User: What surface of plant myosin V, an actin-based motor, does this nanobody cover?

Target: MGTPPKVYEGSHIWVEDPEVVWIDGKVLKILGDEVEVETSDGRTVTASISKTYPKDEEDHAEGFNDMTKLSYMHEAGVLHNLEIRYQINKIYTYSGGILIAVNPFQRLPDLYDIKMMERYKGAPFGELSPHVFAIGEAAFRDMMNEGTSNSILVSGESGAGKTETSKTKTTKMLMQYLAYLGGHKEGEGRSVEQQVLEVGFVI

Starting nanobody: QLQLVESGGGLVQAGGSLRLSCTASGSAMVMGWFRQGPGKEREFVAYIGVRAGSTYYADSVKGRFTISRDNAKNTLYLQMNSLKSEDTAVYYCAAISIFDLSEAVWGKGTRVTVSS

Computed backbone of the complex, before any changes:
């Protein structure tokens, strides 16, 4: 209710920008329902307070691996966190129980190799960096401990009509991990539906 | 919908230079270049963070290629210097849309041929 506004003279905020979507800046003046802002690229703009978002005063160099820990959970802050992590090849980020996957442009071969699978096998959820293997491990552990069937929901728009593959890499890597956990039993007719968990991706 | 249109491909002598362009019709978090040579898998070349400006290059092109972006024109560039015959490929512009981070949007490609 009456939480003081996070927008004040000298505070750092996000404003909408036609070129980079969200640009950060410092509030110079509050003018009623508007603010005068010096953007990080050196412009002075006027923005409606209702179209601004507060920015964390300090950036973390590697971002947060779970976005429920952001001080301000809004589109600008979420995108900023994902961008920081992308710069250091961390394409996976949690938001609570949801795994957010950003498409990696470069190949990250070590991300899905057998050594990575061995690292996640048996690891409690949240102990290691966010990863699709952590989702698969948690699903497998729940199945083994509770005897329940689970489904993993992978959502996101595929590039229909592109000449590239239409398959999502997340589903492929998850299936490879579940096959790894099943060992030779996967090749002996073990049902993939029995391994599937319902997990929502936020895109 | 984010759409990407490449241009600038062509025939060039080994050791020469060429600049590719890609104009985007929407907002992206990351833009980059890929290429597919004859009989090869598509491979990563370089990317640039749209907001942060940070760049990353495949080892095979470091020091020879430079990725850049003109924010006002929403246009991505790839300056290719010291071209080699193995750089012959169809070059694709790619972007990660802010509205669907899990999938890349691709251009139709522009052909680069490097003659010996």
């Amino acid at each position: 209710m009456g939480t003081p506004p996070k927008v004040y003279e000298g505070s750092h905020i996000w404003v909408e920008d036609p070129e980079v979507v969200w640009i950060d800046g410092k509030v110079l003046k509050i003018l009623g329902d508007e603010v005068e802002v010096e953007t990080s690229d050196g412009r002075t703009v006027t923005a409606s307070i209702s179209k601004t978002y507060p920015k964390d005063e300090e950036d973390h160099a590697e971002g947060f691996n779970d976005m429920t820990k952001l001080s301000y959970m809004h589109e600008a802050g979420v995108l900023h966190n994902l961008e920081i992590r992308y710069q250091i090849n961390k394409i996976y980020t949690y938001s609570g129980g949801i795994l957010i996957a950003v498409n990696p442009f470069q190949r990250l071969p070590d991300l899905y190799d057998i050594k990575m699978m061995e690292r996640y096998k048996g690891a409690p959820f949240g102990e290691l960096s966010p990863h699709v293997f952590a989702i698969g491990e948690a699903a497998f552990r729940d199945m083994m401990n509770e005897g329940t069937s689970n489904s993993i929901l992978v959502s996101g728009e595929s590039g229909a009509g592109k000449t590239e593959t239409s398959k999502t890499k997340t589903t492929k890597m998850l299936m490879q991990y579940l096959a790894y956990l099943g060992g030779h039993k996967e090749g002996e007719g073990r049902s993939v539906e029995q391994q599937v968990l319902e997990v929502g991706f936020v895109i | 919908q984010l759409q990407l249109v490449e241009s600038g491909g062509g025939l060039v002598q080994a050791g020469g230079s060429l600049r590719l362009s890609c104009t985007a019709s929407g907002s992206a978090m990351v833009m980059g270049w890929f290429r597919q040579g004859p009989g090869k898998e598509r491979e990563f070349v370089a990317y640039i963070g749209v907001r942060a400006g940070s760049t990353y290059y495949a080892d095979s092109v470091k020091g020879r290629f430079t990725i850049s972006r003109d924010n006002a024109k929403n246009t991505l560039y790839l300056q290719m210097n010291s071209l080699k015959s193995e750089d012959t490929a169809v070059y694709y512009c790619a972007a990660i849309s802010i509205f669907d981070l899990s999938e890349a949007v691709w251009g139709k490609g522009t052909r680069v041929t490097v003659s010996s």

Model: It covers a helix bearing target Glu83 and Tyr86, and loops bearing Val20 and Val102 to Gln106. Target Phe105 is surrounded by binder Val30, Phe34, Phe44, Tyr47, Ala94 and Ile96. Numbering is sequential along each chain, not by an antibody scheme. All structures and binding outcomes here are computed predictions, not measurements.

User: What does the binder substitution Ser54→Thr do in CDR2?

Model: It is predicted to be harmless. Threonine's extra methyl turns a glancing contact with target Gln87 into packing, without apparent benefit. The starting sequence remains the working design, on which each round builds.

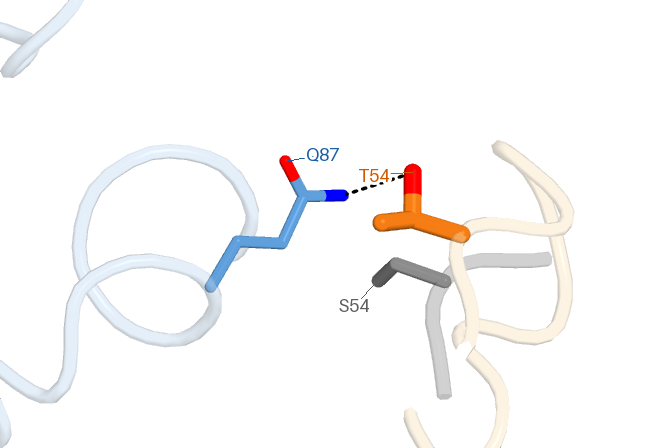
Ser54→Thr beside target Gln87, with the old side chain gray, the new one orange and target residues blue. Dashes in these pictures mark polar contacts in a single prediction; the discussion ignores those that don't recur across predictions.

User: And Val50→Arg, in the same loop?

Model: Predicted binding is weaker, so valine stays. It only grazes target Glu19 and Val20. Arginine might seem suited to the glutamate, but it cannot be placed reliably, leaving the loss unexplained.

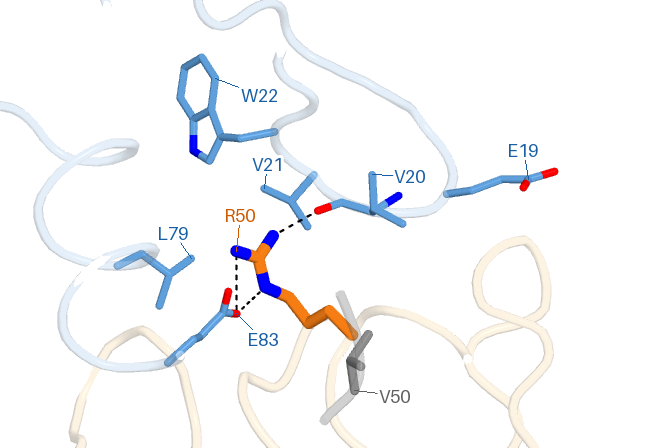
Val50→Arg with target Glu19, Val20 and Glu83.

User: What about Leu101→Met with Ser102→Thr, in CDR3?

Model: The pair ranks worse and is dropped. Binder Leu101 rests against target Val102 and pairs backbones with target Asn103, while binder Ser102 makes only faint contact. The variant's geometry is uncertain, and neither substitution can be blamed alone.

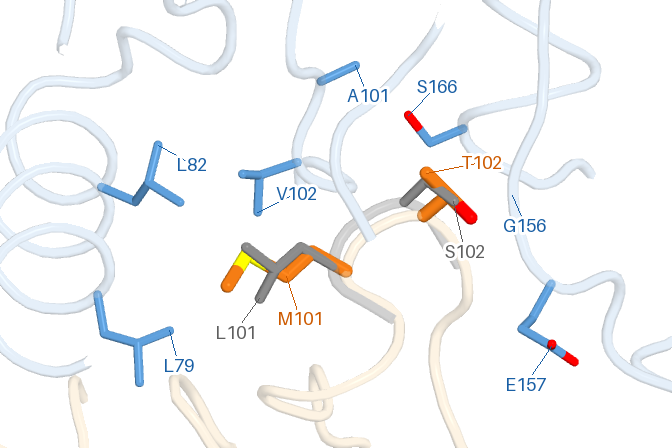
Leu101→Met and Ser102→Thr with target Ala101, Val102 and Gly156.

User: How does Ala104→Ile fare, further along CDR3?

Model: It is predicted to strengthen binding and enters the working design. Alanine scarcely reaches target Asn103 and Phe105, whereas isoleucine packs against both, probably filling space beside the aromatic ring.

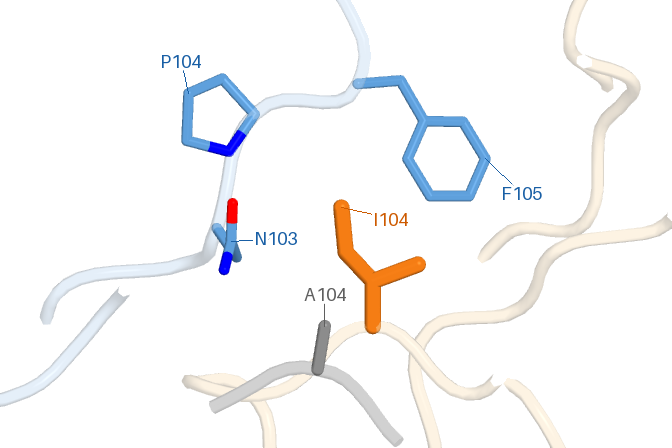
Ala104→Ile with target Asn103, Pro104 and Phe105.

User: And Ala52→Leu, in CDR2?

Model: The ranking is about level, so alanine stays. Leucine adds contact with target Ile84 but loses a backbone hydrogen bond to target Glu83. The extra bulk seems to offer little.

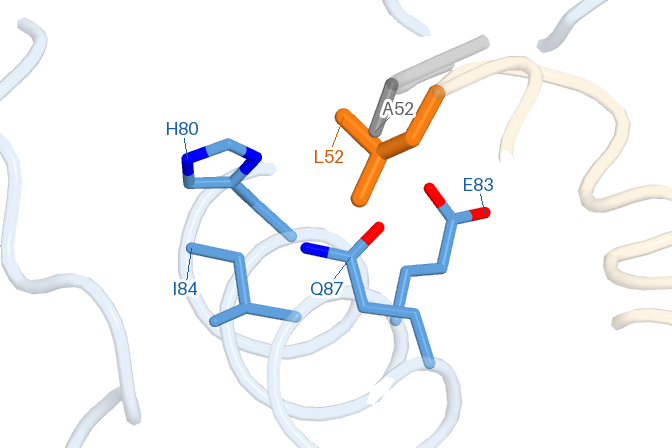
Ala52→Leu with target Glu83 and Ile84.

User: What happens with Ile104→Pro?

Model: It is predicted to be harmful, and isoleucine is retained. Proline still meets target Asn103 and Phe105, so the contacts alone do not explain this. Its ring may constrain the backbone or fill the space less well.

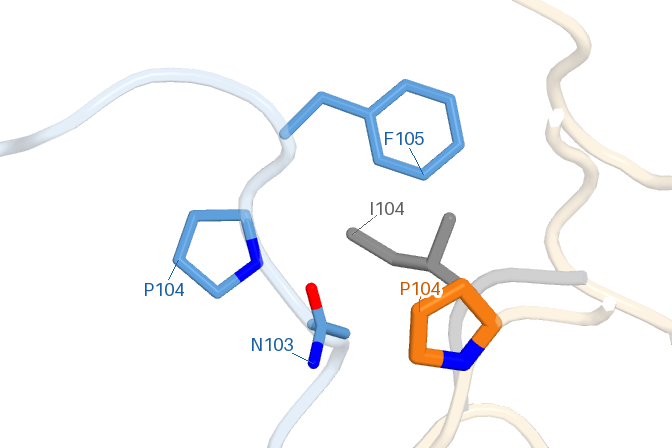
Ile104→Pro with target Asn103, Pro104 and Phe105.

User: What about Met29→His in CDR1 with Gly49→Arg in CDR2?

Model: Predicted binding is far weaker, and both are discarded. Binder Met29 lies against target Leu82, Glu83 and Tyr86, while binder Gly49 just brushes that glutamate. Neither replacement has a dependable placement. Polar groups may be costly to bury here, though their separate effects are unknown.

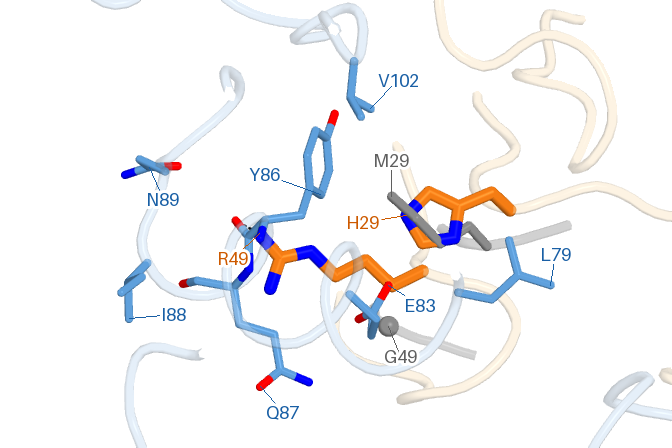
Met29→His and Gly49→Arg with target Glu83, Tyr86 and Gln87.

User: And Ala52→Tyr?

Model: This ranks worse, so alanine remains. Tyrosine trades alanine's packing and backbone hydrogen bond with target Glu83 for packing and a hydrogen bond with target His80. Since leucine is tolerated, the rigid ring may be the difficulty.

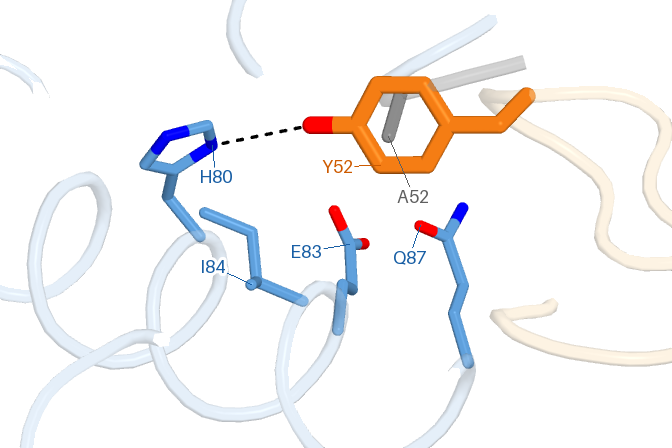
Ala52→Tyr with target His80 and Glu83.

User: How about Val30→Tyr in CDR1 with Ile96→Ser in CDR3?

Model: Together they are predicted to weaken binding greatly, and neither is kept. Both original residues touch target Tyr86 and Phe105. The new arrangement is uncertain, but tyrosine could crowd this hydrophobic cluster, and serine could leave a gap.

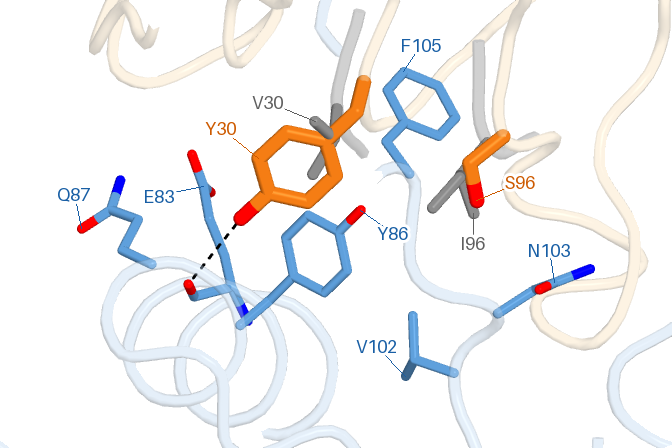
Val30→Tyr and Ile96→Ser with target Tyr86, Val102 and Phe105.

User: And Ile96→Lys with Ile104→Glu?

Model: This round ranks far worse, so both isoleucines stay. They flank target Phe105, and their replacements cannot be positioned with confidence. Stripping water from charged groups beside that ring is a plausible cost.

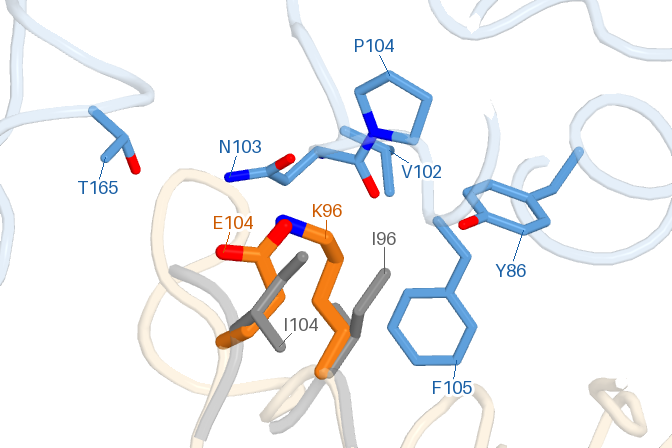
Ile96→Lys and Ile104→Glu laid onto the earlier design's pose, with target Tyr86, Asn103 and Phe105.

User: What if Ala52→Leu comes with Ile98→Val, in CDR3?

Model: Predicted binding is essentially unchanged, as is the working design. Leucine again reaches target Ile84, now preserving the backbone bond to target Glu83. The shorter valine keeps target Val21 but loses Leu79.

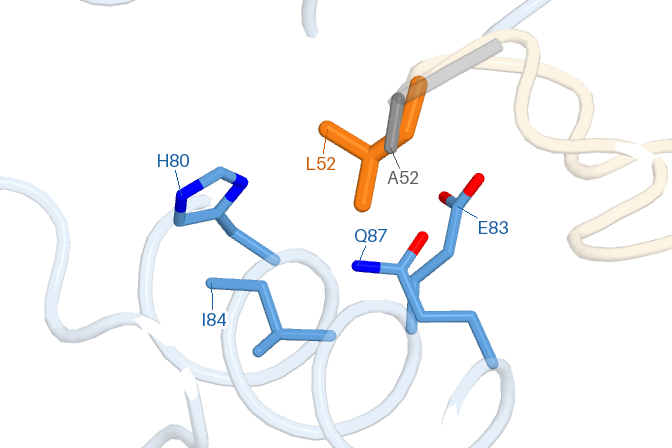
Ala52→Leu with target His80, Glu83 and Ile84.

User: What does Ser102→Glu do?

Model: It is predicted to be helpful and is carried forward. Glutamate keeps serine's backbone hydrogen bond to target Asn103, adding packing against target Ala101 and a hydrogen bond to target Thr170. Its longer reach may account for the gain.

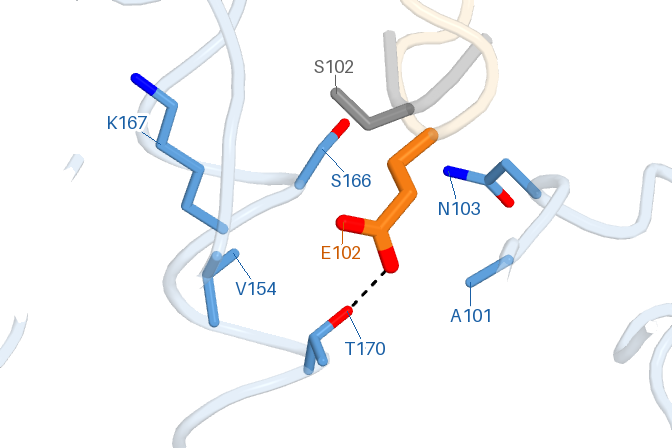
Ser102→Glu with target Ala101, Asn103 and Thr170.

User: And Met29→Phe with Gly49→Leu?

Model: Predicted binding is stronger, and both join the working design. Phenylalanine keeps methionine's contacts with target Leu82, Glu83, Tyr86 and Val102. Leucine lies across target Glu83, Tyr86 and Gln87, where glycine offers almost nothing. Given the histidine and arginine result, this helix face seems to prefer hydrophobic cover, though neither substitution is isolated.

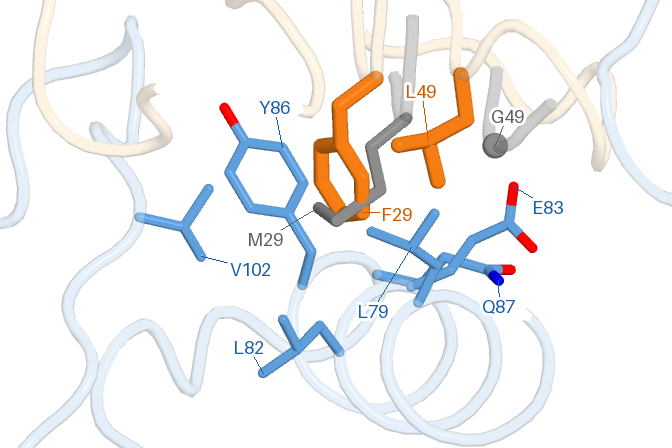
Met29→Phe and Gly49→Leu with target Leu82, Glu83, Tyr86 and Gln87.

User: How do Val50→Ile and Ile96→Leu fare together?

Model: They rank better and are adopted. Binder position 50 still only skims target Val20, and position 96 still meets target Asn103 and Phe105. Nearby, binder Glu102 gains a backbone hydrogen bond with target Ser166 and loses its bond to target Thr170. These contacts give no clear cause.

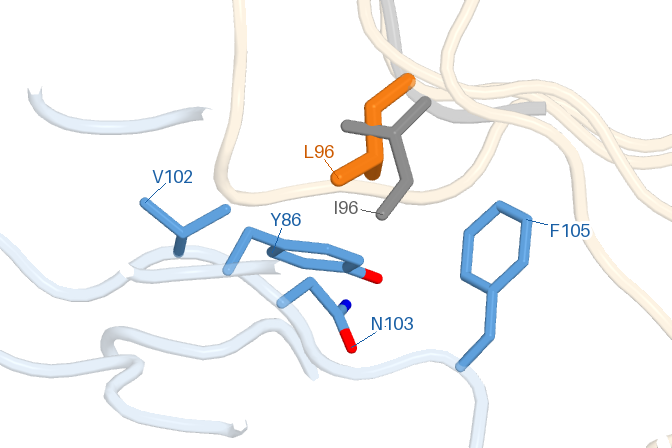
Ile96→Leu with target Tyr86, Asn103 and Phe105.

User: What about Phe29→Arg with Glu102→Leu?

Model: The pair is predicted to be very harmful and is set aside. Arginine forms a salt bridge with target Glu83 and bonds to the backbone of target Val20 and Trp22, but gives up phenylalanine's packing against target Leu82 and Tyr86. Leucine retains backbone bonds to target Asn103 and Ser166 while losing Lys167. Lost helix packing may outweigh the new polar bonds, but either substitution could contribute.

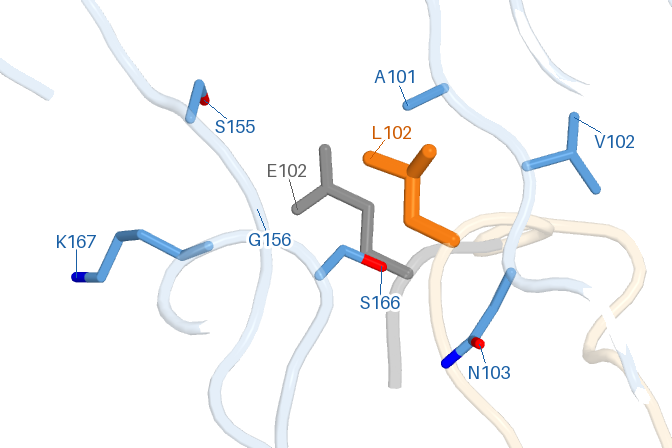
Glu102→Leu with target Ala101, Asn103, Ser166 and Lys167.

User: And Ser27→Ala in CDR1 with Glu103→Tyr in CDR3?

Model: They rank about the same, so neither is adopted. Binder position 27 hardly reaches target Val21 either way, and position 103 shifts from target Thr165 to Ser166. Both seem peripheral.

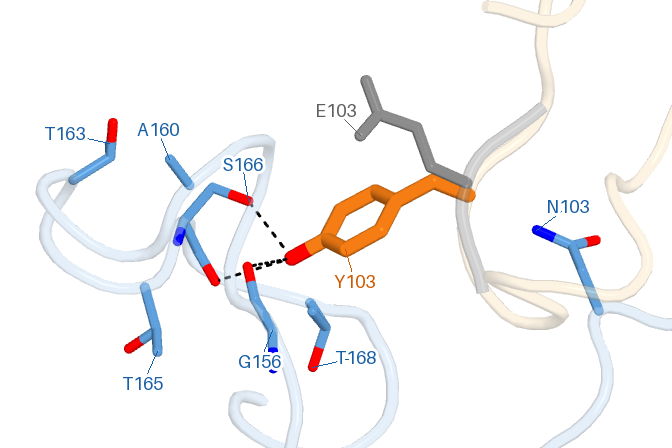
Glu103→Tyr with target Thr165 and Ser166.

User: Which design ranks best overall?

Model: The one carrying Met29→Phe, Gly49→Leu, Val50→Ile, Ile96→Leu, Ser102→Glu and Ala104→Ile. It ranks far better than the start, and its interface is predicted with confidence.

Final nanobody: QLQLVESGGGLVQAGGSLRLSCTASGSAFVMGWFRQGPGKEREFVAYILIRAGSTYYADSVKGRFTISRDNAKNTLYLQMNSLKSEDTAVYYCAALSIFDLEEIVWGKGTRVTVSS

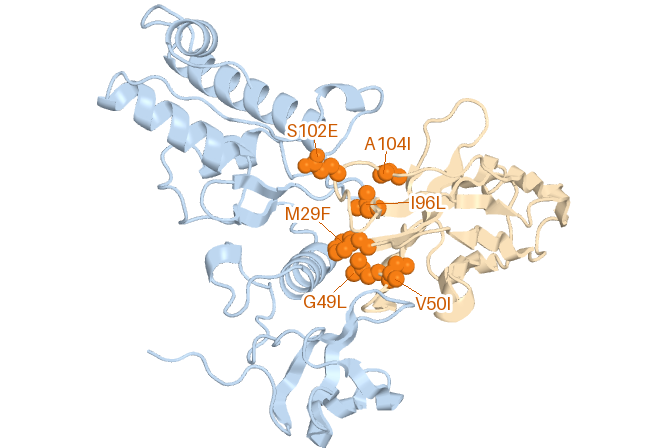
The final complex, target pale blue and binder pale orange, with side chains that differ from the start as orange spheres.

User: So what does this target want from a binder?

Model: The predictions favor hydrophobic cover over target Phe105 and Tyr86. Binder Val30, Phe34, Phe44, Tyr47, Leu96 and Ile104 enclose the former, while Phe29 and Leu49 cover the helix around the latter.

Polar contacts border this core. Binder Arg51 forms salt bridges with target Asp24 and Glu83, although no substitution tests it. Binder Leu101 and Glu102 bond through their backbones to target Asn103, with glutamate favored over serine at 102.

The predictions disfavor proline at binder position 104, tyrosine at 52 and arginine at 50. The largest predicted losses all come from paired substitutions that put polar or charged side chains into the hydrophobic core, even when a new salt bridge forms.